Biochemist: A methionine sits on a strand of our target, a UPF0033 domain-containing protein. How does the nanobody meet it?

The target sequence is: MSQEQQMDETADRQLDITAETCPMTFVRTRLALDRMQPGEVLQVLMKGEEPRRNVPRTATEQGHTVLEMVELPEGLTRLRLRKGPA

The starting nanobody is: QVQLVESGGGLVQAGGSLRLSCAASGSISSILLTGWYRQAPGKQRELVAAIGIIDSTTYADSVKGRFTISRGNAKNTVYLQMNSLSVEDTAVYYCAAALSFELEAIRRAEFYDYWGQGTQVTVSS

Co-folded model of the target and the binder:
Amino acid sequence: MSQEQQMDETADRQLDITAETCPMTFVRTRLALDRMQPGEVLQVLMKGEEPRRNVPRTATEQGHTVLEMVELPEGLTRLRLRKGPA
Amino acid sequence: QVQLVESGGGLVQAGGSLRLSCAASGSISSILLTGWYRQAPGKQRELVAAIGIIDSTTYADSVKGRFTISRGNAKNTVYLQMNSLSVEDTAVYYCAAALSFELEAIRRAEFYDYWGQGTQVTVSS
Repeated sequence: MSQEQQMDETADRQLDITAETCPMTFVRTRLALDRMQPGEVLQVLMKGEEPRRNVPRTATEQGHTVLEMVELPEGLTRLRLRKGPA
Repeated sequence: QVQLVESGGGLVQAGGSLRLSCAASGSISSILLTGWYRQAPGKQRELVAAIGIIDSTTYADSVKGRFTISRGNAKNTVYLQMNSLSVEDTAVYYCAAALSFELEAIRRAEFYDYWGQGTQVTVSS
């Protein structure tokens, strides 16, 4: 559990990919970020080990910043990304 | 539950090198941030280096260029390579792990959930 959960909670866009599998986890996340302005924050809810590993990695490779990643009950993960310049 | 065990400490002459290892056991897939802290007698614990998601790294200014944090091939081991050691590096070195990642919290010792017992590093002149 994050020690700071109650202090964290604005995002400019939210995305729920808990029902998706590869490659749709990547595709939907990329499409959401492509439609955002630099500096805006995307919150992503995902389920399972594959997206937990791969979604933050691919976002970083594309120039975005991971602000926060928190495990939640039932295999869920909350990820917060800041859209990078470019 | 996570258990952390440090190893690789010892006595070394100034200018020398050591490599510390931090072996994690238990729920290691939940670890998102691993850090090395050090504490000299009479001083506060201070961050030395941390490795986070996707192997992002953070270093204290006093060790940049001399120390390197890295992750072992398996998820359970994190290393600290310490080169060009000086007497001011003498301390107990602690491994710490957090089950969350927050970019702004990497340097806050209170963010880390689990701590090892420490390994002594002594640098002689």

Structural biologist: That is target M69. Numbering each chain sequentially, binder F101 and L103 in CDR3 form backbone hydrogen bonds with target M69 and L67, while CDR1 and CDR2 reach a helical patch. All structures and outcomes here are computed, with no measurements behind them.

Biochemist: What is your verdict on the binder swap F101W: help, hindrance or neither?

Structural biologist: A large predicted hindrance. F101 rests against target V66, and with tryptophan no reliable pose emerges. The larger ring may not fit.

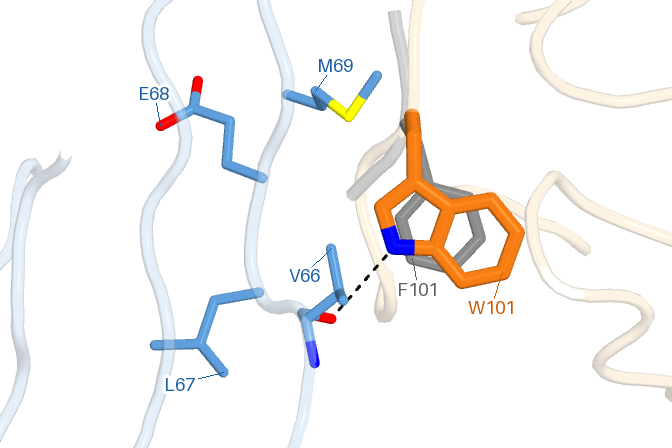
F101W beside target V66, L67, E68 and M69, with the old side chain gray, the new orange and the target blue. Throughout, dashed lines are the polar contacts of just the one model drawn; the discussion ignores those that don't recur across predictions.

Biochemist: Should F101V with F111L count as a gain of binding?

Structural biologist: No, predicted binding falls steeply, with no dependable pose. F111 in CDR3 has no stable target contact, so I suspect the lost ring at 101, though neither swap is isolated.

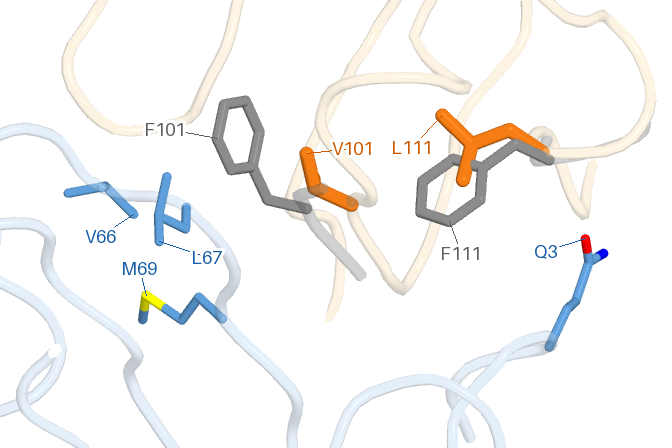
F101V and F111L laid onto the earlier pose, with target Q3, V66, L67 and M69.

Biochemist: Is E102L with L103P likely to strengthen binding?

Structural biologist: No, it is expected to weaken greatly, and the placement becomes uncertain. Binder E102 sits near target E68, and L103 lies against target L67. Proline lacks an amide hydrogen, which could break the backbone bond to L67.

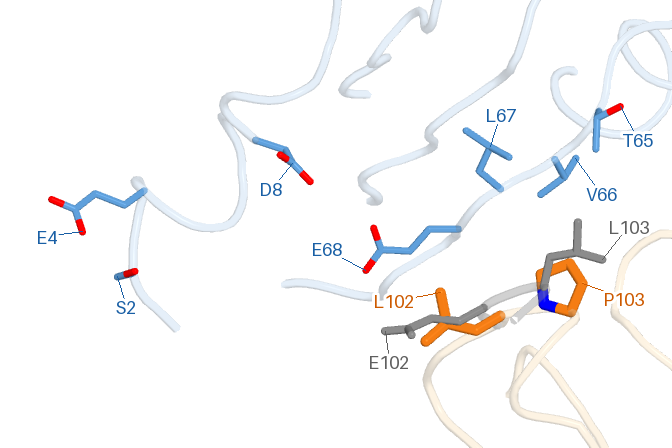
E102L and L103P near target T65, V66, L67 and E68.

Biochemist: Is the binder worse after E102L alone?

Structural biologist: No, it is predicted to bind far better, and becomes the best design so far. Leucine packs against target E68, probably relieving repulsion between two acids. Binder I53 also gains contact with target M69, and F101 with target L67. This singles out L103P as the previous design's problem.

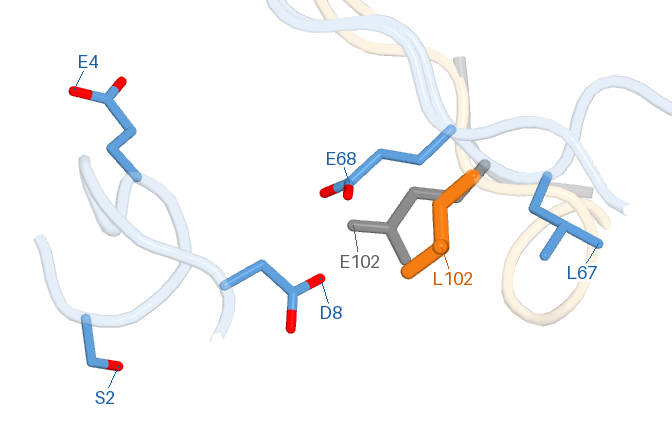
E102L beside target L67 and E68.

Biochemist: With E102L kept, do I54D and F101E help or hinder?

Structural biologist: They hinder severely in the prediction, leaving no credible pose. I54 in CDR2 lies against target P56, R57 and T60, and F101 against target V66 and L67. Burying new charges may be costly, but the two effects are entangled.

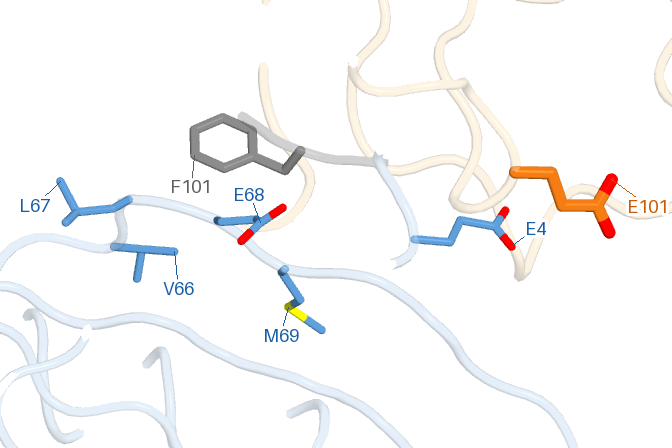
F101E laid onto the earlier pose, with target V66, L67, E68 and M69.

Biochemist: Is L102D a gain-of-binding swap?

Structural biologist: No, modelled binding drops sharply and the pose is unresolved. Aspartate presumably gives up leucine's packing and restores the repulsion with target E68.

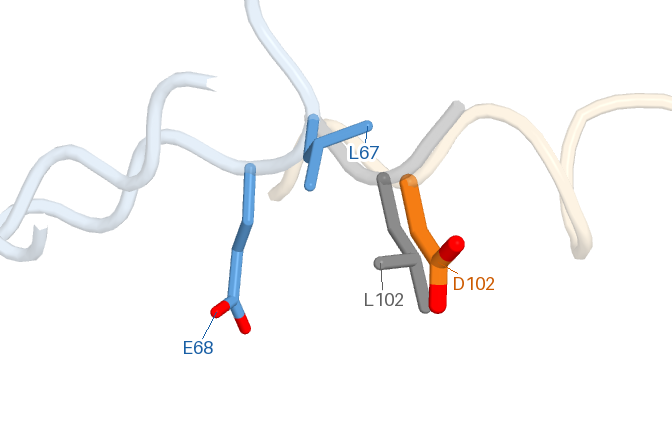
L102D laid onto the earlier pose, with target L67 and E68.

Biochemist: Are S100R and L103P likely to tighten binding?

Structural biologist: No, expect it to be much weaker, with no settled pose. Binder S100 only grazes target M69 and V70, so the proline, again threatening the bond to target L67, is the likelier cause.

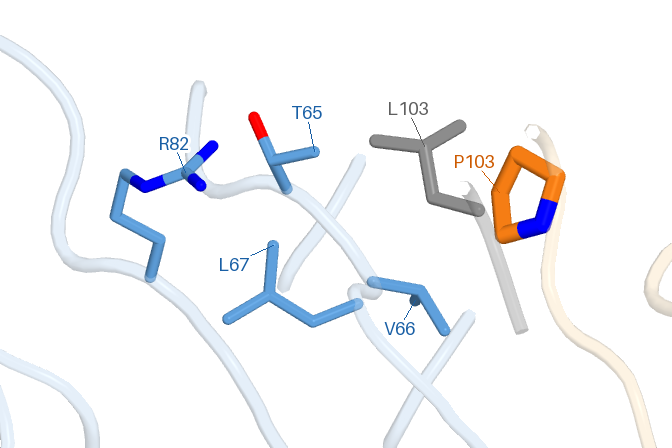
L103P beside target T65, V66, L67 and R82.

Biochemist: Is F101P worse than the best design so far?

Structural biologist: Yes, far worse as modelled, and it cannot be placed reliably. Proline removes both the ring and the amide hydrogen, probably undoing the packing and the backbone pairing with target M69.

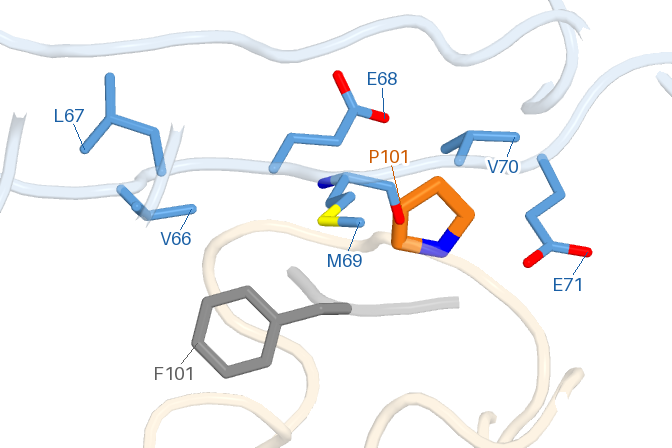
F101P laid onto the earlier pose, along target V66 through E71.

Biochemist: Your verdict on S29D with F101N?

Structural biologist: A major predicted hindrance, without a trustworthy pose. S29 in CDR1 has a backbone hydrogen bond to target R52. Either swap could matter, though small, polar asparagine seems a poor substitute for the ring against target V66 and L67.

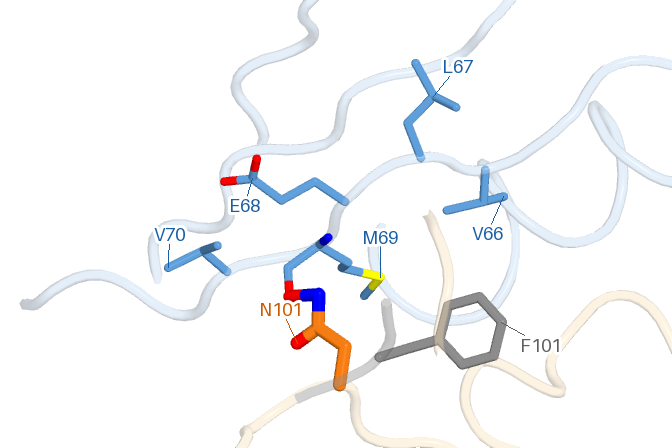
F101N along target V66 through V70.

Biochemist: Does S29T count as a gain?

Structural biologist: No, it is computed to be neutral and is not kept. The hydrogen bond to target R52 persists, plausibly because it relies on backbone.

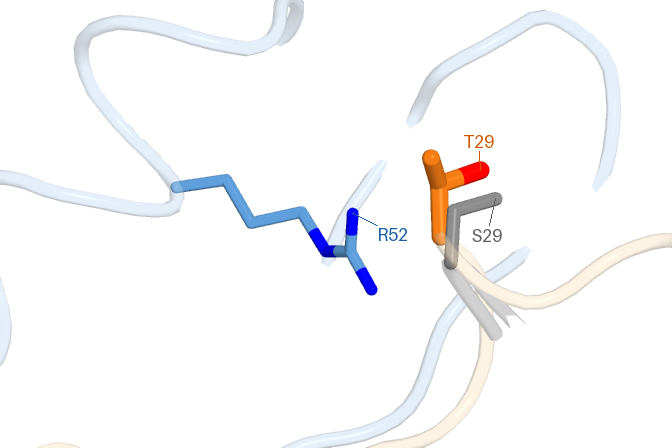
S29T beside target R52.

Biochemist: Is S100G with F101Y likely to strengthen binding?

Structural biologist: No, predicted binding weakens. Tyrosine preserves the packing and backbone bond, but position 100 stops brushing target V70, and binder I53 loses target M69. Either glycine's flexibility or the added hydroxyl could be responsible.

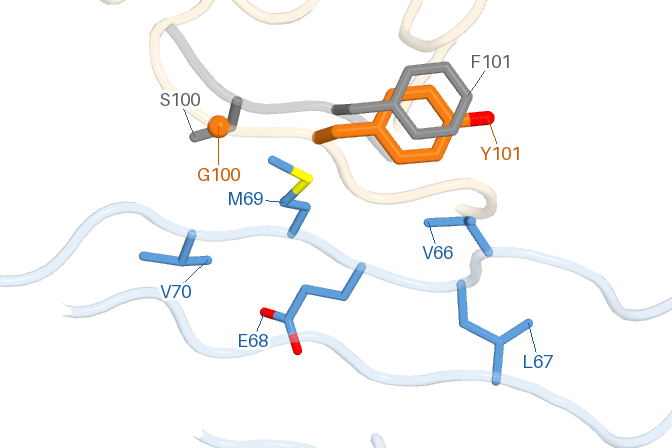
F101Y and S100G along target V66 through V70.

Biochemist: Is the binder worse after L103R?

Structural biologist: Yes, much worse by prediction, with no convincing pose. Arginine can still make a backbone bond, so leucine's nonpolar packing against target L67 probably matters too.

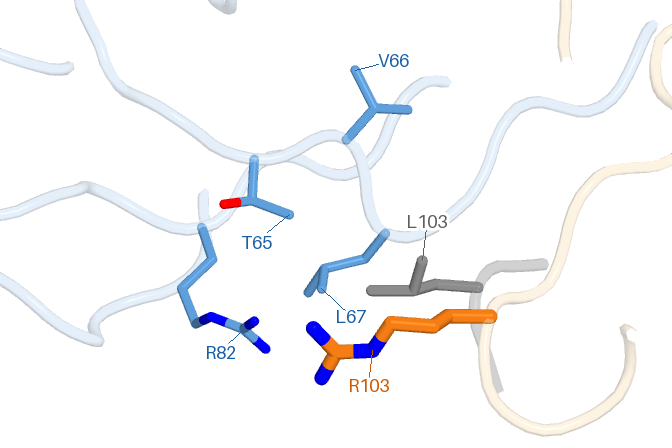
L103R laid onto the earlier pose, with target T65, V66, L67 and R82.

Biochemist: L99T with S100K: help, hindrance or neither?

Structural biologist: Neither, in the prediction, so both are left behind. Binder position 99 makes no lasting contact either way. K100 packs against target V70, without evident benefit.

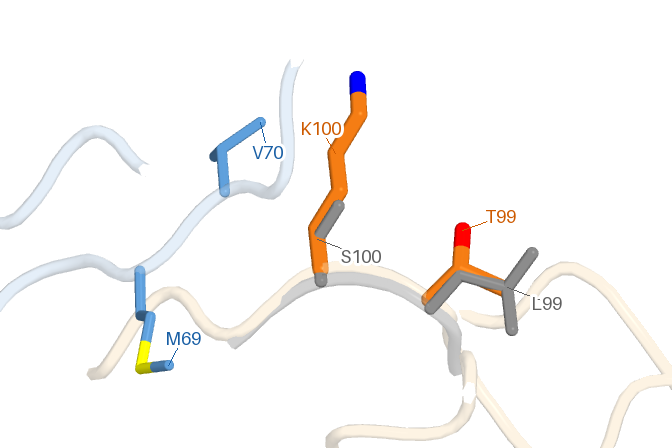
S100K and L99T near target M69 and V70.

Biochemist: Should S30Y with I54D be considered a gain?

Structural biologist: Yes, predicted binding improves, making this the best design so far. In CDR1, Y30 leans on target R52, where serine had no steady partner. D54 trades contact with target R57 for V66 and hydrogen-bonds to T60. Binder S29 gains a hydrogen bond to target E49, while I53 loses target V66. Neither swap earns sole credit, but F101E now looks the likelier culprit in the earlier I54D design.

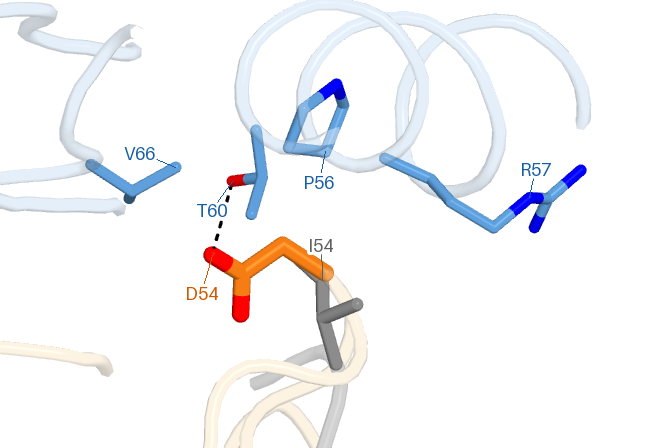
I54D among target P56, R57, T60 and V66.

Biochemist: From there, are S29N and S100V likely to strengthen binding?

Structural biologist: No, they are expected to weaken it greatly, and no clear pose remains. Binder S29 bonds to target E49 and R52, whereas S100 merely skims target M69. Those contacts don't settle which swap is responsible.

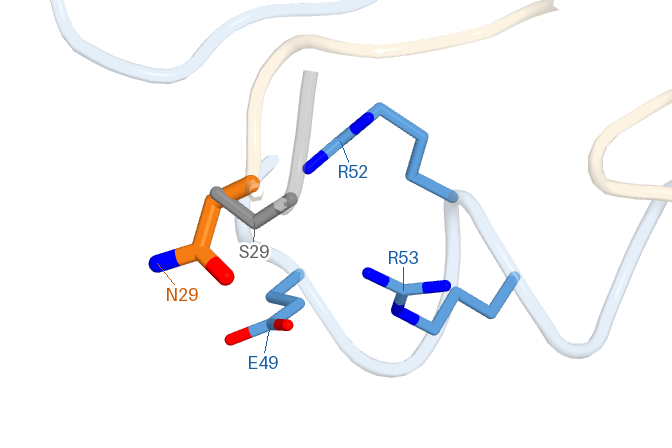
S29N near target E49, R52 and R53.

Biochemist: Is the binder worse after Y30S with S100R?

Structural biologist: No, it is predicted to bind better, and both swaps carry forward. The restored S30 only brushes target R52 and E71, and R100 hardly reaches target M69, so the contacts don't explain the gain.

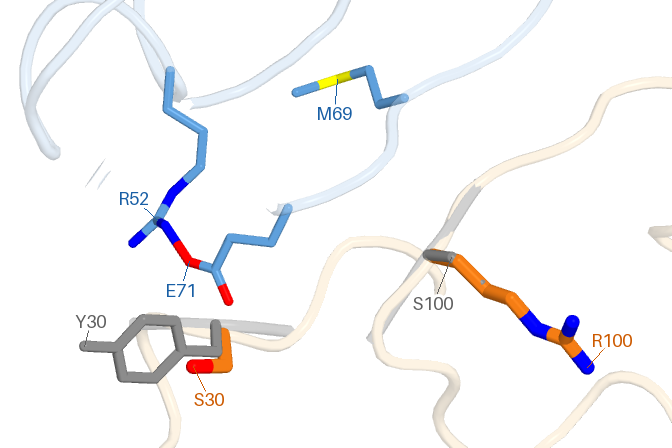
S100R and Y30S near target R52, M69 and E71.

Biochemist: And your verdict on S29N alone?

Structural biologist: Neither help nor hindrance as computed, so S29 stays. Asparagine keeps both hydrogen bonds and adds packing against target E49. That casts suspicion on S100V in the earlier pair, although the background differs.

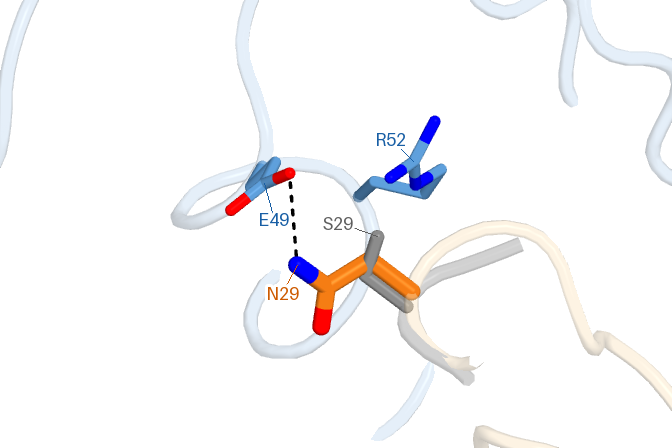
S29N beside target E49 and R52.

Biochemist: Is S56L with L102D a gain-of-binding design?

Structural biologist: No, it shows a large predicted loss and no reliable placement. S56 in CDR2 just grazes target T60. Aspartate near target E68 is already damaging alone, so this says little about S56L.

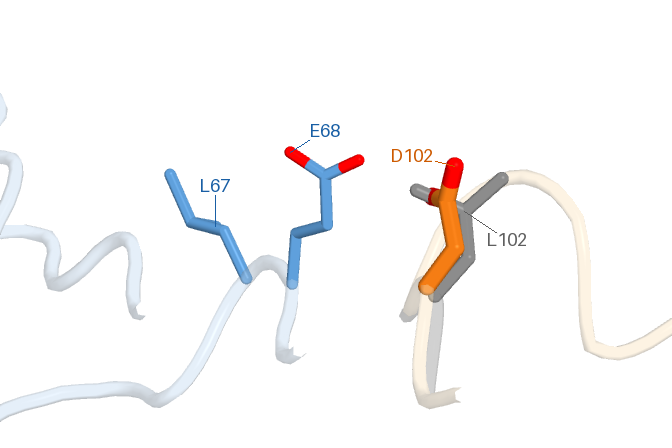
L102D beside target L67 and E68.

Biochemist: Is D54R likely to strengthen binding?

Structural biologist: No, modelled binding is far weaker and the pose uncertain. D54 fits against target P56, T60 and V66, hydrogen-bonding to T60. Arginine may be too long there, and target R57 may repel it.

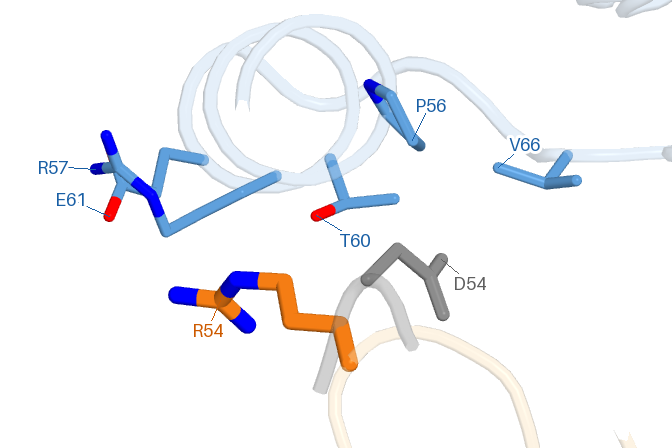
D54R among target P56, R57, T60, E61 and V66.

Biochemist: Which design is best overall?

Structural biologist: The one carrying I54D, S100R and E102L, predicted to bind far better than the start. Its sequence is: QVQLVESGGGLVQAGGSLRLSCAASGSISSILLTGWYRQAPGKQRELVAAIGIDDSTTYADSVKGRFTISRGNAKNTVYLQMNSLSVEDTAVYYCAAALRFLLEAIRRAEFYDYWGQGTQVTVSS

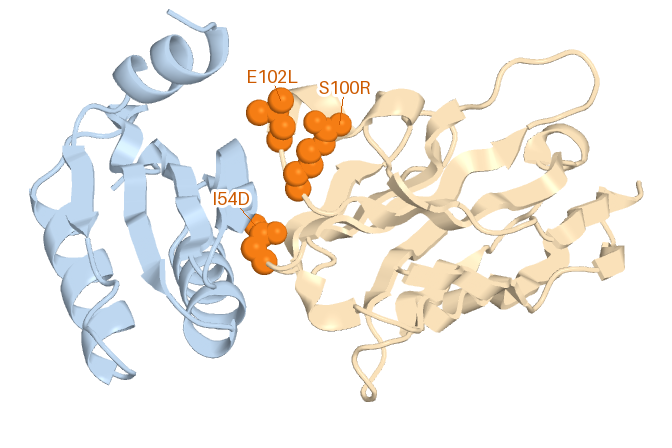
The final complex, with the target pale blue, the binder pale orange and side chains that differ from the start as orange spheres.

Biochemist: So what does this target want from a binder?

Structural biologist: The predictions favor a hydrophobic CDR3 stretch along target V66 through M69, held by backbone hydrogen bonds from binder positions 101 and 103. They prefer phenylalanine at 101, leucine at 102 against target E68, and leucine at 103 against target L67. They disfavor proline at 101 or 103, an acid at 102, arginine at 103, and a bulkier or nonaromatic residue at 101.

At the helix, they accept isoleucine or aspartate at binder 54, with aspartate bonding to target T60 in the best design, but reject arginine. Binder 29 keeps its backbone bond to target R52 as serine, threonine or asparagine. Position 100 accommodates serine, lysine or arginine, while glycine and valine appear only in paired swaps predicted to weaken binding.